Mutating a nanobody against Thermosipho FliJ

Target, the flagellar protein FliJ from Thermosipho: MKFRLQKLLDIAIKEEELRKQELFKVRKEKENLLNEIEKNRKYLDNLENEFIGKKIQGNYLHMLLEIKQNGELYLENLYKKLEHVENLEQKILKEYLEKRKERMSFEKLKERAIQKFRIEQQRKENKNMDEIAERKFFFGGER

Starting binder, a nanobody (VHH): DVQLVESGGGLVQPGGSLRLSCAASESFFSLRRMAWYRQGPGEQRELVAVINPDGSTNYADSVKGRFTISRDNAKNMVYLLMSNLRPEDTAVYYCNRGYSGPWGQGTQVTVSS

Computed backbone of the complex, before any changes:
């Protein structure tokens, strides 16, 4: 039995897998950004112990403030990248779900075609068995 | 973009209490460290309390035991509960993610006999 839409089902399977692979890649990038954000935040937290409770005076505290401010700027850049990656993830997730729905629709059509084929094969076997029984009745039932 | 709105300041007597609030309009609030700063007249800005994404906190020695920082990630809010207030706590209080901008307008706390 050949499913007439098998080529379209095969294409839908491949398209779904491509979007799944893209989703995995963007989620990996998101994980890497979250780890980088955590690492940089912990570094800045350690520096903050030098600032808490102090007025910003003197060359040492001024230098630490500049290091802290540069680190916060870098961290803000990481948050902007995370926002972009999350938007991309949502776009790819939507595309993946659409391709999955298409593949599932073709698989349901294939399932119905298989059932129809089985029903027609059973009808042909029933007709053949009825003809054999009729021949045995008329010719003395050999076997 | 980011907007920080402080409120809850006022005039109180020594030994009094106030609760400051900060509304932050920004993405990823729950991942951000938040802090309260204060600045007295003619003084540099001072970091007084920090709350991290995991809920851990740090305080300046001058306010430890008297101030409590907290956050509500669902509402994008940061709070500073100030008790046993002293005249030296008089300042404009600001919330922020760090020393870099943007800054809000702040909220004035005046402790006066």
């Amino acid at each position: 039995m050949k499913f007439r839409l098998q080529k379209l089902l095969d294409i839908a399977i491949k398209e779904e897998e491509l979007r799944k692979q893209e989703l995995f890649k963007v989620r990996k990038e998101k994980e890497n950004l979250l780890n980088e954000i955590e690492k940089n935040r912990k570094y800045l937290d350690n520096l903050e112990n030098e600032f808490i409770g102090k007025k910003i005076q003197g060359n040492y505290l001024h230098m630490l403030l500049e290091i802290k401010q540069n680190g916060e700027l870098y961290l803000e850049n990481l948050y902007k990248k995370l926002e972009h990656v999350e938007n991309l993830e949502q776009k790819i997730l939507k595309e993946y779900l659409e391709k999955r729905k298409e593949r599932m629709s073709f698989e349901k059509l294939k399932e119905r075609a298989i059932q129809k084929f089985r029903i027609e094969q059973q009808r042909k076997e029933n007709k053949n068995m009825d003809e054999i029984a009729e021949r045995k009745f008329f010719f003395g039932g050999e076997r | 973009d980011v907007q920080l709105v402080e409120s809850g300041g006022g005039l109180v007597q020594p030994g009094g209490s106030l609760r400051l609030s900060c509304a932050a309009s920004e993405s990823f609030f729950s991942l951000r460290r938040m802090a309260w700063y204060r600045q007295g007249p003619g003084e540099q800005r001072e970091l007084v309390a920090v709350i991290n994404p995991d809920g851990s906190t740090n305080y300046a020695d001058s306010v430890k035991g008297r101030f409590t920082i907290s956050r509500d990630n669902a509402k994008n809010m940061v709070y500073l509960l100030m008790s046993n207030l002293r005249p030296e706590d008089t300042a404009v209080y600001y919330c922020n993610r760090g020393y870099s901008g943007p800054w809000g307008q702040g909220t004035q706390v005046t402790v006066s006999s």

The site on FliJ spans two helical stretches, Leu34 to Phe51 and Leu65 to Glu86, and the loop residues Ile52 to Ile56 between them. It mixes charged side chains with hydrophobic ones.

All structures and outcomes here are computed, and none has been confirmed by experiment. Each trial mutates the parent, meaning the best binder so far, and is compared with it. Residues are numbered sequentially along each chain, not by an antibody scheme.

Trial 1. Problem: What does p.Asn52Arg, in CDR2, do to the starting design? Solution: The variant ranks better and becomes the parent. Asn52 only grazes the target's Arg41 and Asp45, whereas arginine forms a salt bridge with Asp45 and a hydrogen bond to FliJ's Asn49. The binder's Arg33 gives up its own bridge to Asp45, and Glu43 loses one to target Lys55. A long, positive side chain reaching this acidic patch apparently outweighs those losses.

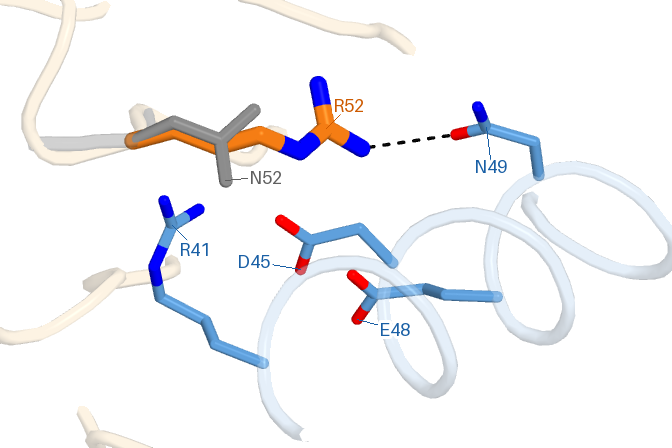
Close-up of p.Asn52Arg, with the old side chain gray, the new one orange, and target residues Arg41, Asp45, Glu48 and Asn49 blue. These views use one predicted model apiece and draw its polar contacts as dashes; the discussion ignores those that don't recur across predictions.

Trial 2. Problem: How do p.Arg32Tyr in CDR1 and p.Gly98Asp in CDR3 fare together? Solution: They rank far worse, and the parent stays. In the parent, Arg32 pairs with the target's Glu76 and rests against its Tyr79, while Gly98 lies just beside its Glu72. The variant cannot be placed with confidence. Removing a positive charge and adding a negative one near these glutamates could each do harm, but this trial cannot separate them.

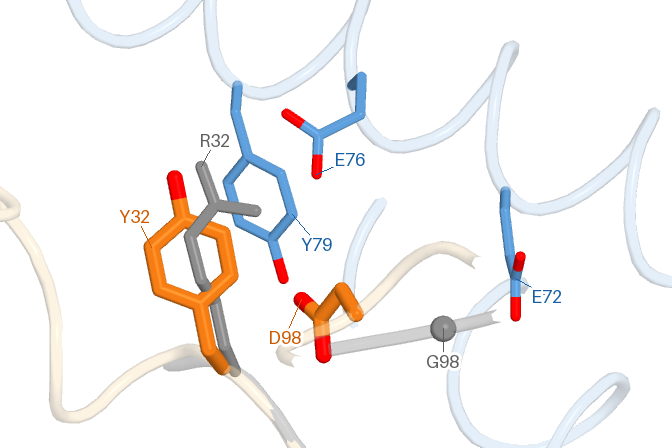
The p.Arg32Tyr and p.Gly98Asp variant laid onto the parent's pose, with target Glu72, Glu76 and Tyr79.

Trial 3. Problem: What follows from p.Tyr59Ile in CDR2? Solution: The ranking is essentially unchanged, so the parent is kept. Both side chains merely brush the target's Ile52, which suggests that this position contributes little.

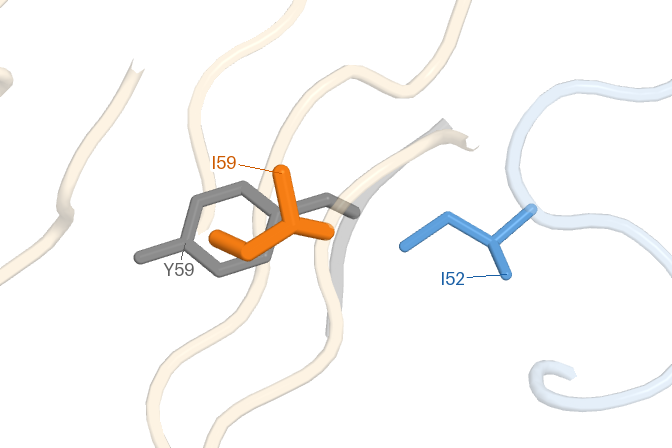
Close-up of p.Tyr59Ile beside target Ile52.

Trial 4. Problem: How does the interface respond to p.Leu31Phe in CDR1? Solution: The modelled interface deteriorates sharply, and the mutation is dropped. Leu31 lies against the target's Tyr79 and hydrogen-bonds to it through the backbone. Phenylalanine is also hydrophobic, yet no reliable pose emerges. Its larger, rigid ring may not fit the space that leucine fills.

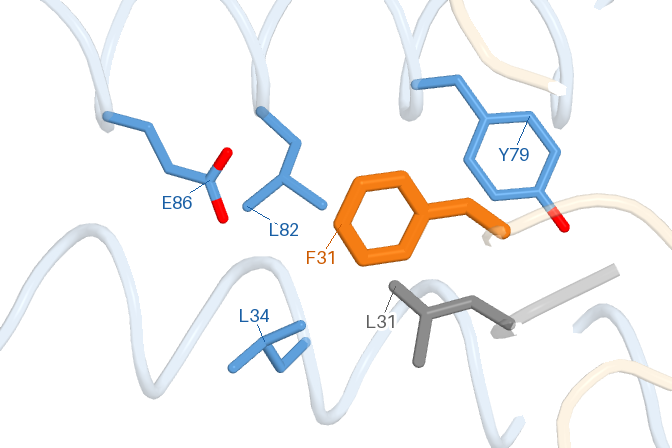
Close-up of p.Leu31Phe with target Leu34, Tyr79, Leu82 and Glu86.

Trial 5. Problem: What is the effect of p.Phe28Gly in CDR1? Solution: This design ranks worse and is set aside. The phenyl ring covers the target's Tyr79, Leu82, Glu83 and Glu86, whereas glycine holds no lasting contact. The binder's Leu31 also stops packing against Tyr79. Its Tyr99 gains contacts with target Leu44 and Asp45, but these seem not to make up for the uncovered helix surface.

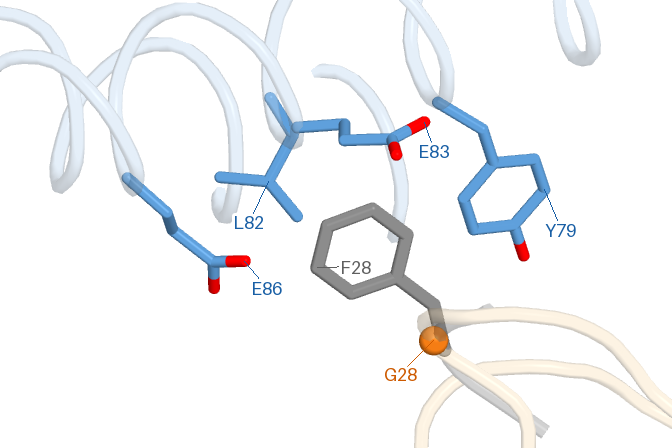
Close-up of p.Phe28Gly with target Tyr79, Leu82, Glu83 and Glu86.

Trial 6. Problem: Where does p.Tyr99Arg, in CDR3, leave the design? Solution: It ranks far worse, so the parent stands. Tyr99 nestles against the target's Leu65 and Lys68, with a backbone hydrogen bond to its Glu72. With arginine, the prediction settles on no trustworthy arrangement. Although FliJ has acidic residues nearby, a positive charge is probably a poor match for a leucine and a lysine.

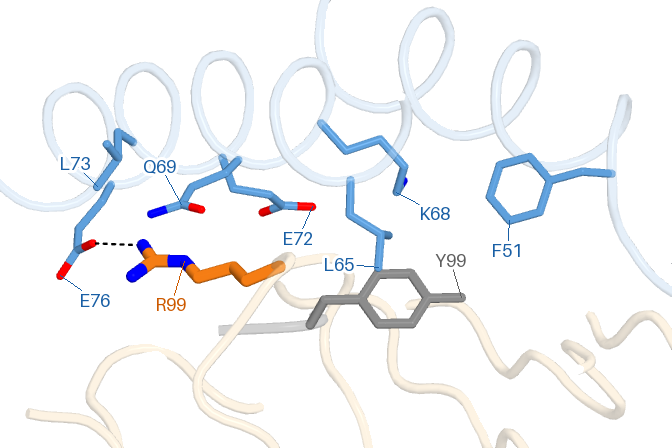
Close-up of p.Tyr99Arg with target residues including Phe51, Leu65, Lys68 and Glu72.

Trial 7. Problem: What happens with p.Arg32Glu in CDR1? Solution: The modelled interface deteriorates greatly, and the parent is retained. The salt bridge to target Glu76 and the packing on Tyr79 give way to an uncertain pose. Reversing the charge would put two carboxylates close together, so repulsion probably adds to the loss of the bridge.

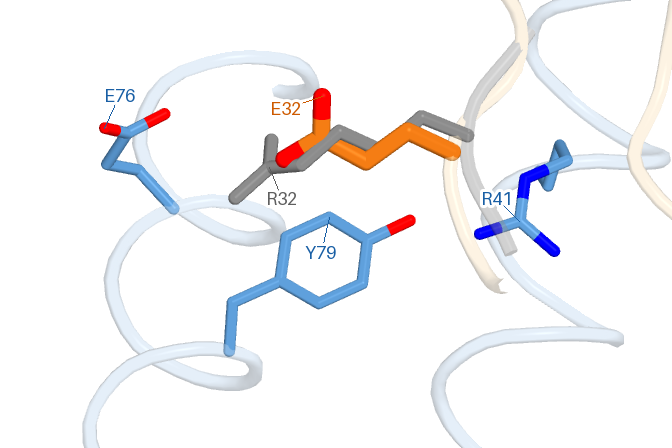
Close-up of p.Arg32Glu with target Arg41, Glu76 and Tyr79.

Trial 8. Problem: How does p.Arg32Leu in CDR1 combined with p.Pro53Tyr in CDR2 compare? Solution: The pair ranks far worse and is discarded. Leucine cannot replace the charge pairing with target Glu76, and tyrosine adds bulk where the compact Pro53 meets target Arg41. No dependable pose is found, and either mutation could be responsible.

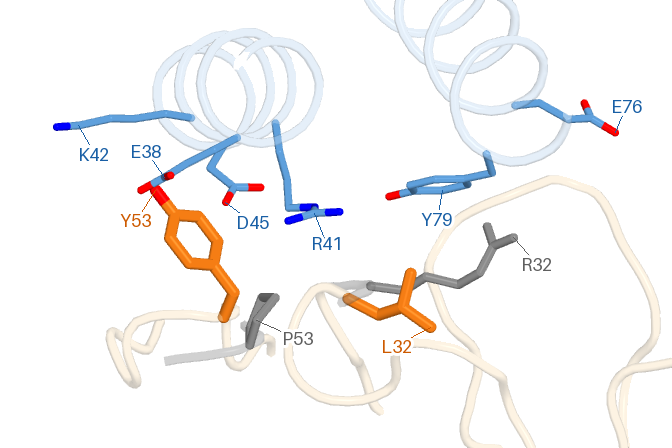
Close-up of p.Arg32Leu and p.Pro53Tyr with target residues including Arg41, Asp45, Glu76 and Tyr79.

Trial 9. Problem: What comes of p.Ser30Tyr in CDR1 with p.Tyr99Val in CDR3? Solution: The modelled interface improves, and both mutations enter the new parent. Position 30 has no persistent contact with FliJ before or after. Val99 keeps the packing on target Lys68 and the backbone bond to Glu72, while trading Leu65 for Gln69. A small hydrophobic side chain thus seems acceptable here, but this trade does not clearly explain the gain, and neither mutation is tested alone.

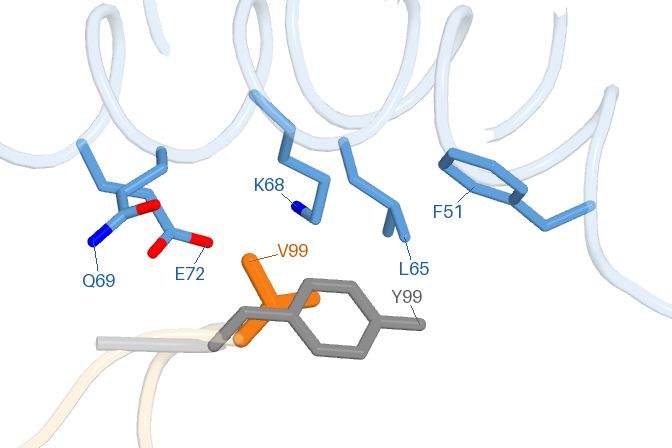
Close-up of p.Tyr99Val with target Phe51, Leu65, Lys68, Gln69 and Glu72.

Trial 10. Problem: What does p.Arg32Tyr do by itself? Solution: It ranks far worse, leaving the parent in place. Again the binder has no convincing pose. An aromatic ring might pack against target Tyr79, but it cannot form arginine's salt bridge with Glu76. This mutation could therefore account for trial 2, leaving the effect of p.Gly98Asp unknown.

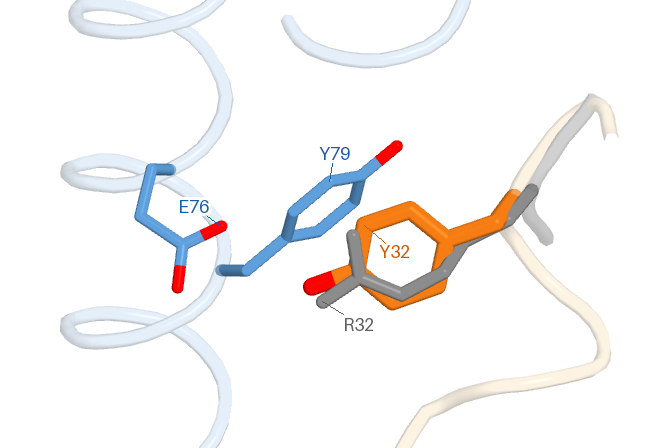
Close-up of p.Arg32Tyr with target Glu76 and Tyr79.

Trial 11. Problem: How do p.Arg32Gly in CDR1 and p.Val99Thr in CDR3 change matters? Solution: The modelled interface deteriorates, and neither is kept. Gly32 makes no stable contact, and the more polar Thr99 retains only target Gln69. The binder shifts: its framework Gln44 meets FliJ's Lys55, Ile56 and Gln57, while its Phe28 leaves Tyr79, Leu82 and Glu83. Either mutation may have loosened the original arrangement.

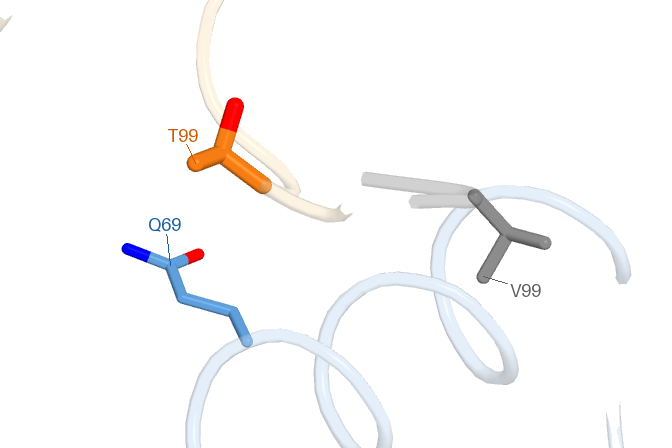
Close-up of p.Val99Thr at target Gln69, with the old binder laid onto the new pose.

Trial 12. Problem: What results from p.Leu31Ile and p.Arg32Lys, both in CDR1? Solution: The variant ranks worse, and the parent carries on. Lys32 preserves the salt bridge to target Glu76, but Ile31 moves from Leu34 and Tyr79 to Glu76, and neither new residue holds Tyr79. The pose shifts, and the binder's Phe28 again loses most of its patch, although its Arg33 gains a bridge to target Glu72. Keeping charge and hydrophobicity is apparently not enough, so shape probably matters at one or both positions.

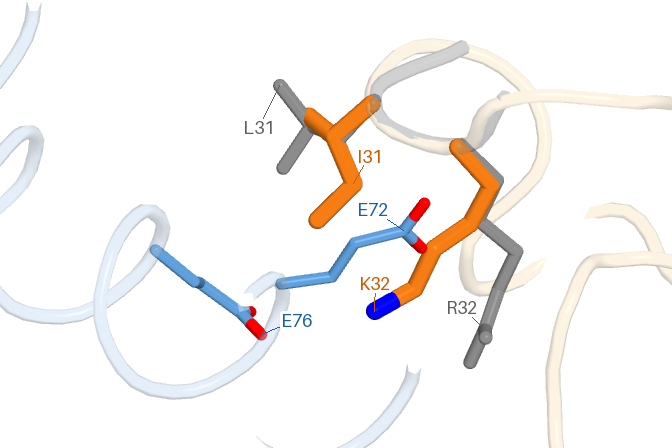
Close-up of p.Leu31Ile and p.Arg32Lys with target Glu72 and Glu76, the old binder laid onto the new pose.

Trial 13. Problem: How does the design fare with p.Asn58Lys in CDR2 and p.Val99Trp in CDR3? Solution: It ranks better and takes over as the parent. Lys58 keeps the hydrogen bond to target Asn49 and adds packing against Asn49 and Ile52. Trp99 retains valine's contacts, reaches FliJ's Phe51 and Leu65, and adds a backbone hydrogen bond to Gln69. The binder's Gln44 also bonds to the backbone of target Ile56. Both larger side chains bring more nonpolar surface to hydrophobic residues, which plausibly helps, though their shares are unknown.

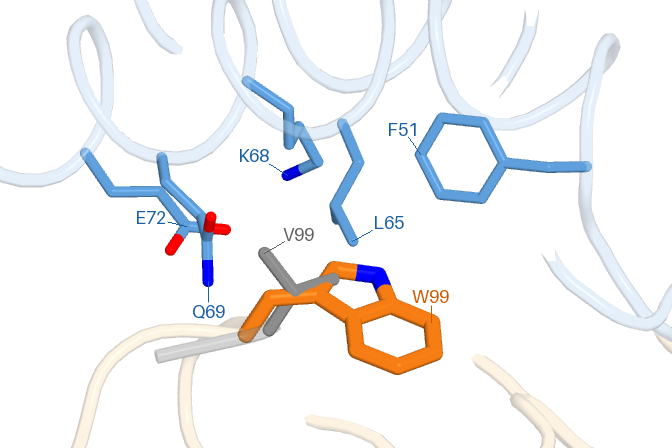
Close-up of p.Val99Trp with target Phe51, Leu65, Lys68, Gln69 and Glu72.

Trial 14. Problem: What is the outcome of p.Phe28Tyr in CDR1 with p.Tyr59Val in CDR2? Solution: The ranking holds about level, and the parent is not replaced. Tyr28 covers the same patch as phenylalanine and adds hydrogen bonds to target Glu86 and the backbone of Glu83. Val59 remains only in glancing contact with target Ile52. The extra bonds bring no evident gain, perhaps because they replace bonds to water.

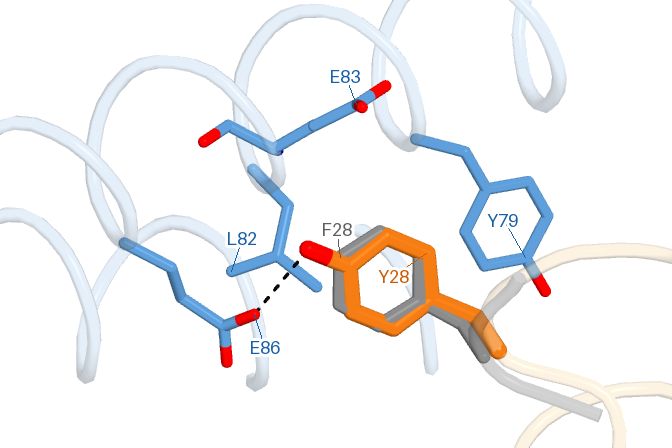
Close-up of p.Phe28Tyr with target Tyr79, Leu82, Glu83 and Glu86.

Trial 15. Problem: What does p.Arg32Ala, in CDR1, do? Solution: The modelled interface deteriorates, so the mutation is not adopted. Alanine loses the bridge to target Glu76 and scarcely reaches Tyr79. The binder's Arg52 gains a bridge to target Glu48, but its Trp99 loses contact with Phe51. Since alanine adds neither bulk nor charge, the result suggests that arginine's own contacts matter.

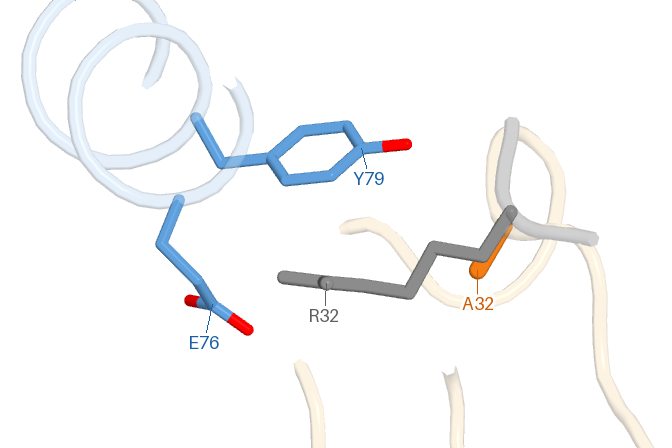
Close-up of p.Arg32Ala with target Glu76 and Tyr79.

The best design comes from trial 13 and differs from the start by p.Ser30Tyr, p.Asn52Arg, p.Asn58Lys and p.Tyr99Trp. It ranks far better than the starting nanobody, and its predicted interface is moderately confident.

Final binder: DVQLVESGGGLVQPGGSLRLSCAASESFFYLRRMAWYRQGPGEQRELVAVIRPDGSTKYADSVKGRFTISRDNAKNMVYLLMSNLRPEDTAVYYCNRGWSGPWGQGTQVTVSS

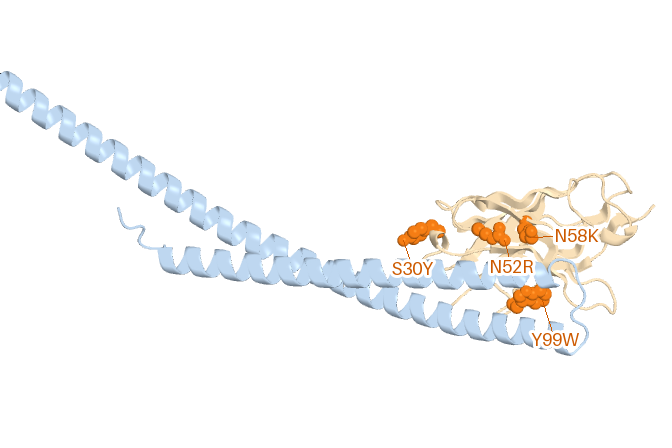
The final complex, with the target pale blue, the binder pale orange, and side chains that differ from the start shown as orange spheres.

The predictions favor a binder that meets FliJ's acidic residues with arginines: Arg32 and Arg97 at Glu76, Arg52 at Asp45, and Arg33 at Glu48. Of these, only positions 32 and 52 are probed, and every variant lacking Arg32 ranks worse. Around the target's Tyr79, they favor an aromatic ring at binder position 28 and leucine at 31.

At binder position 99 they favor an uncharged, largely hydrophobic side chain facing the target's Phe51, Leu65, Lys68 and Gln69. The best design has tryptophan there, together with Lys58 lying along FliJ's Asn49 and Ile52. Binder position 59 appears tolerant, and position 30 makes no steady contact.

The changes to avoid, according to the predictions, are replacing Arg32, stripping the ring from position 28, putting phenylalanine at 31, and placing arginine at 99.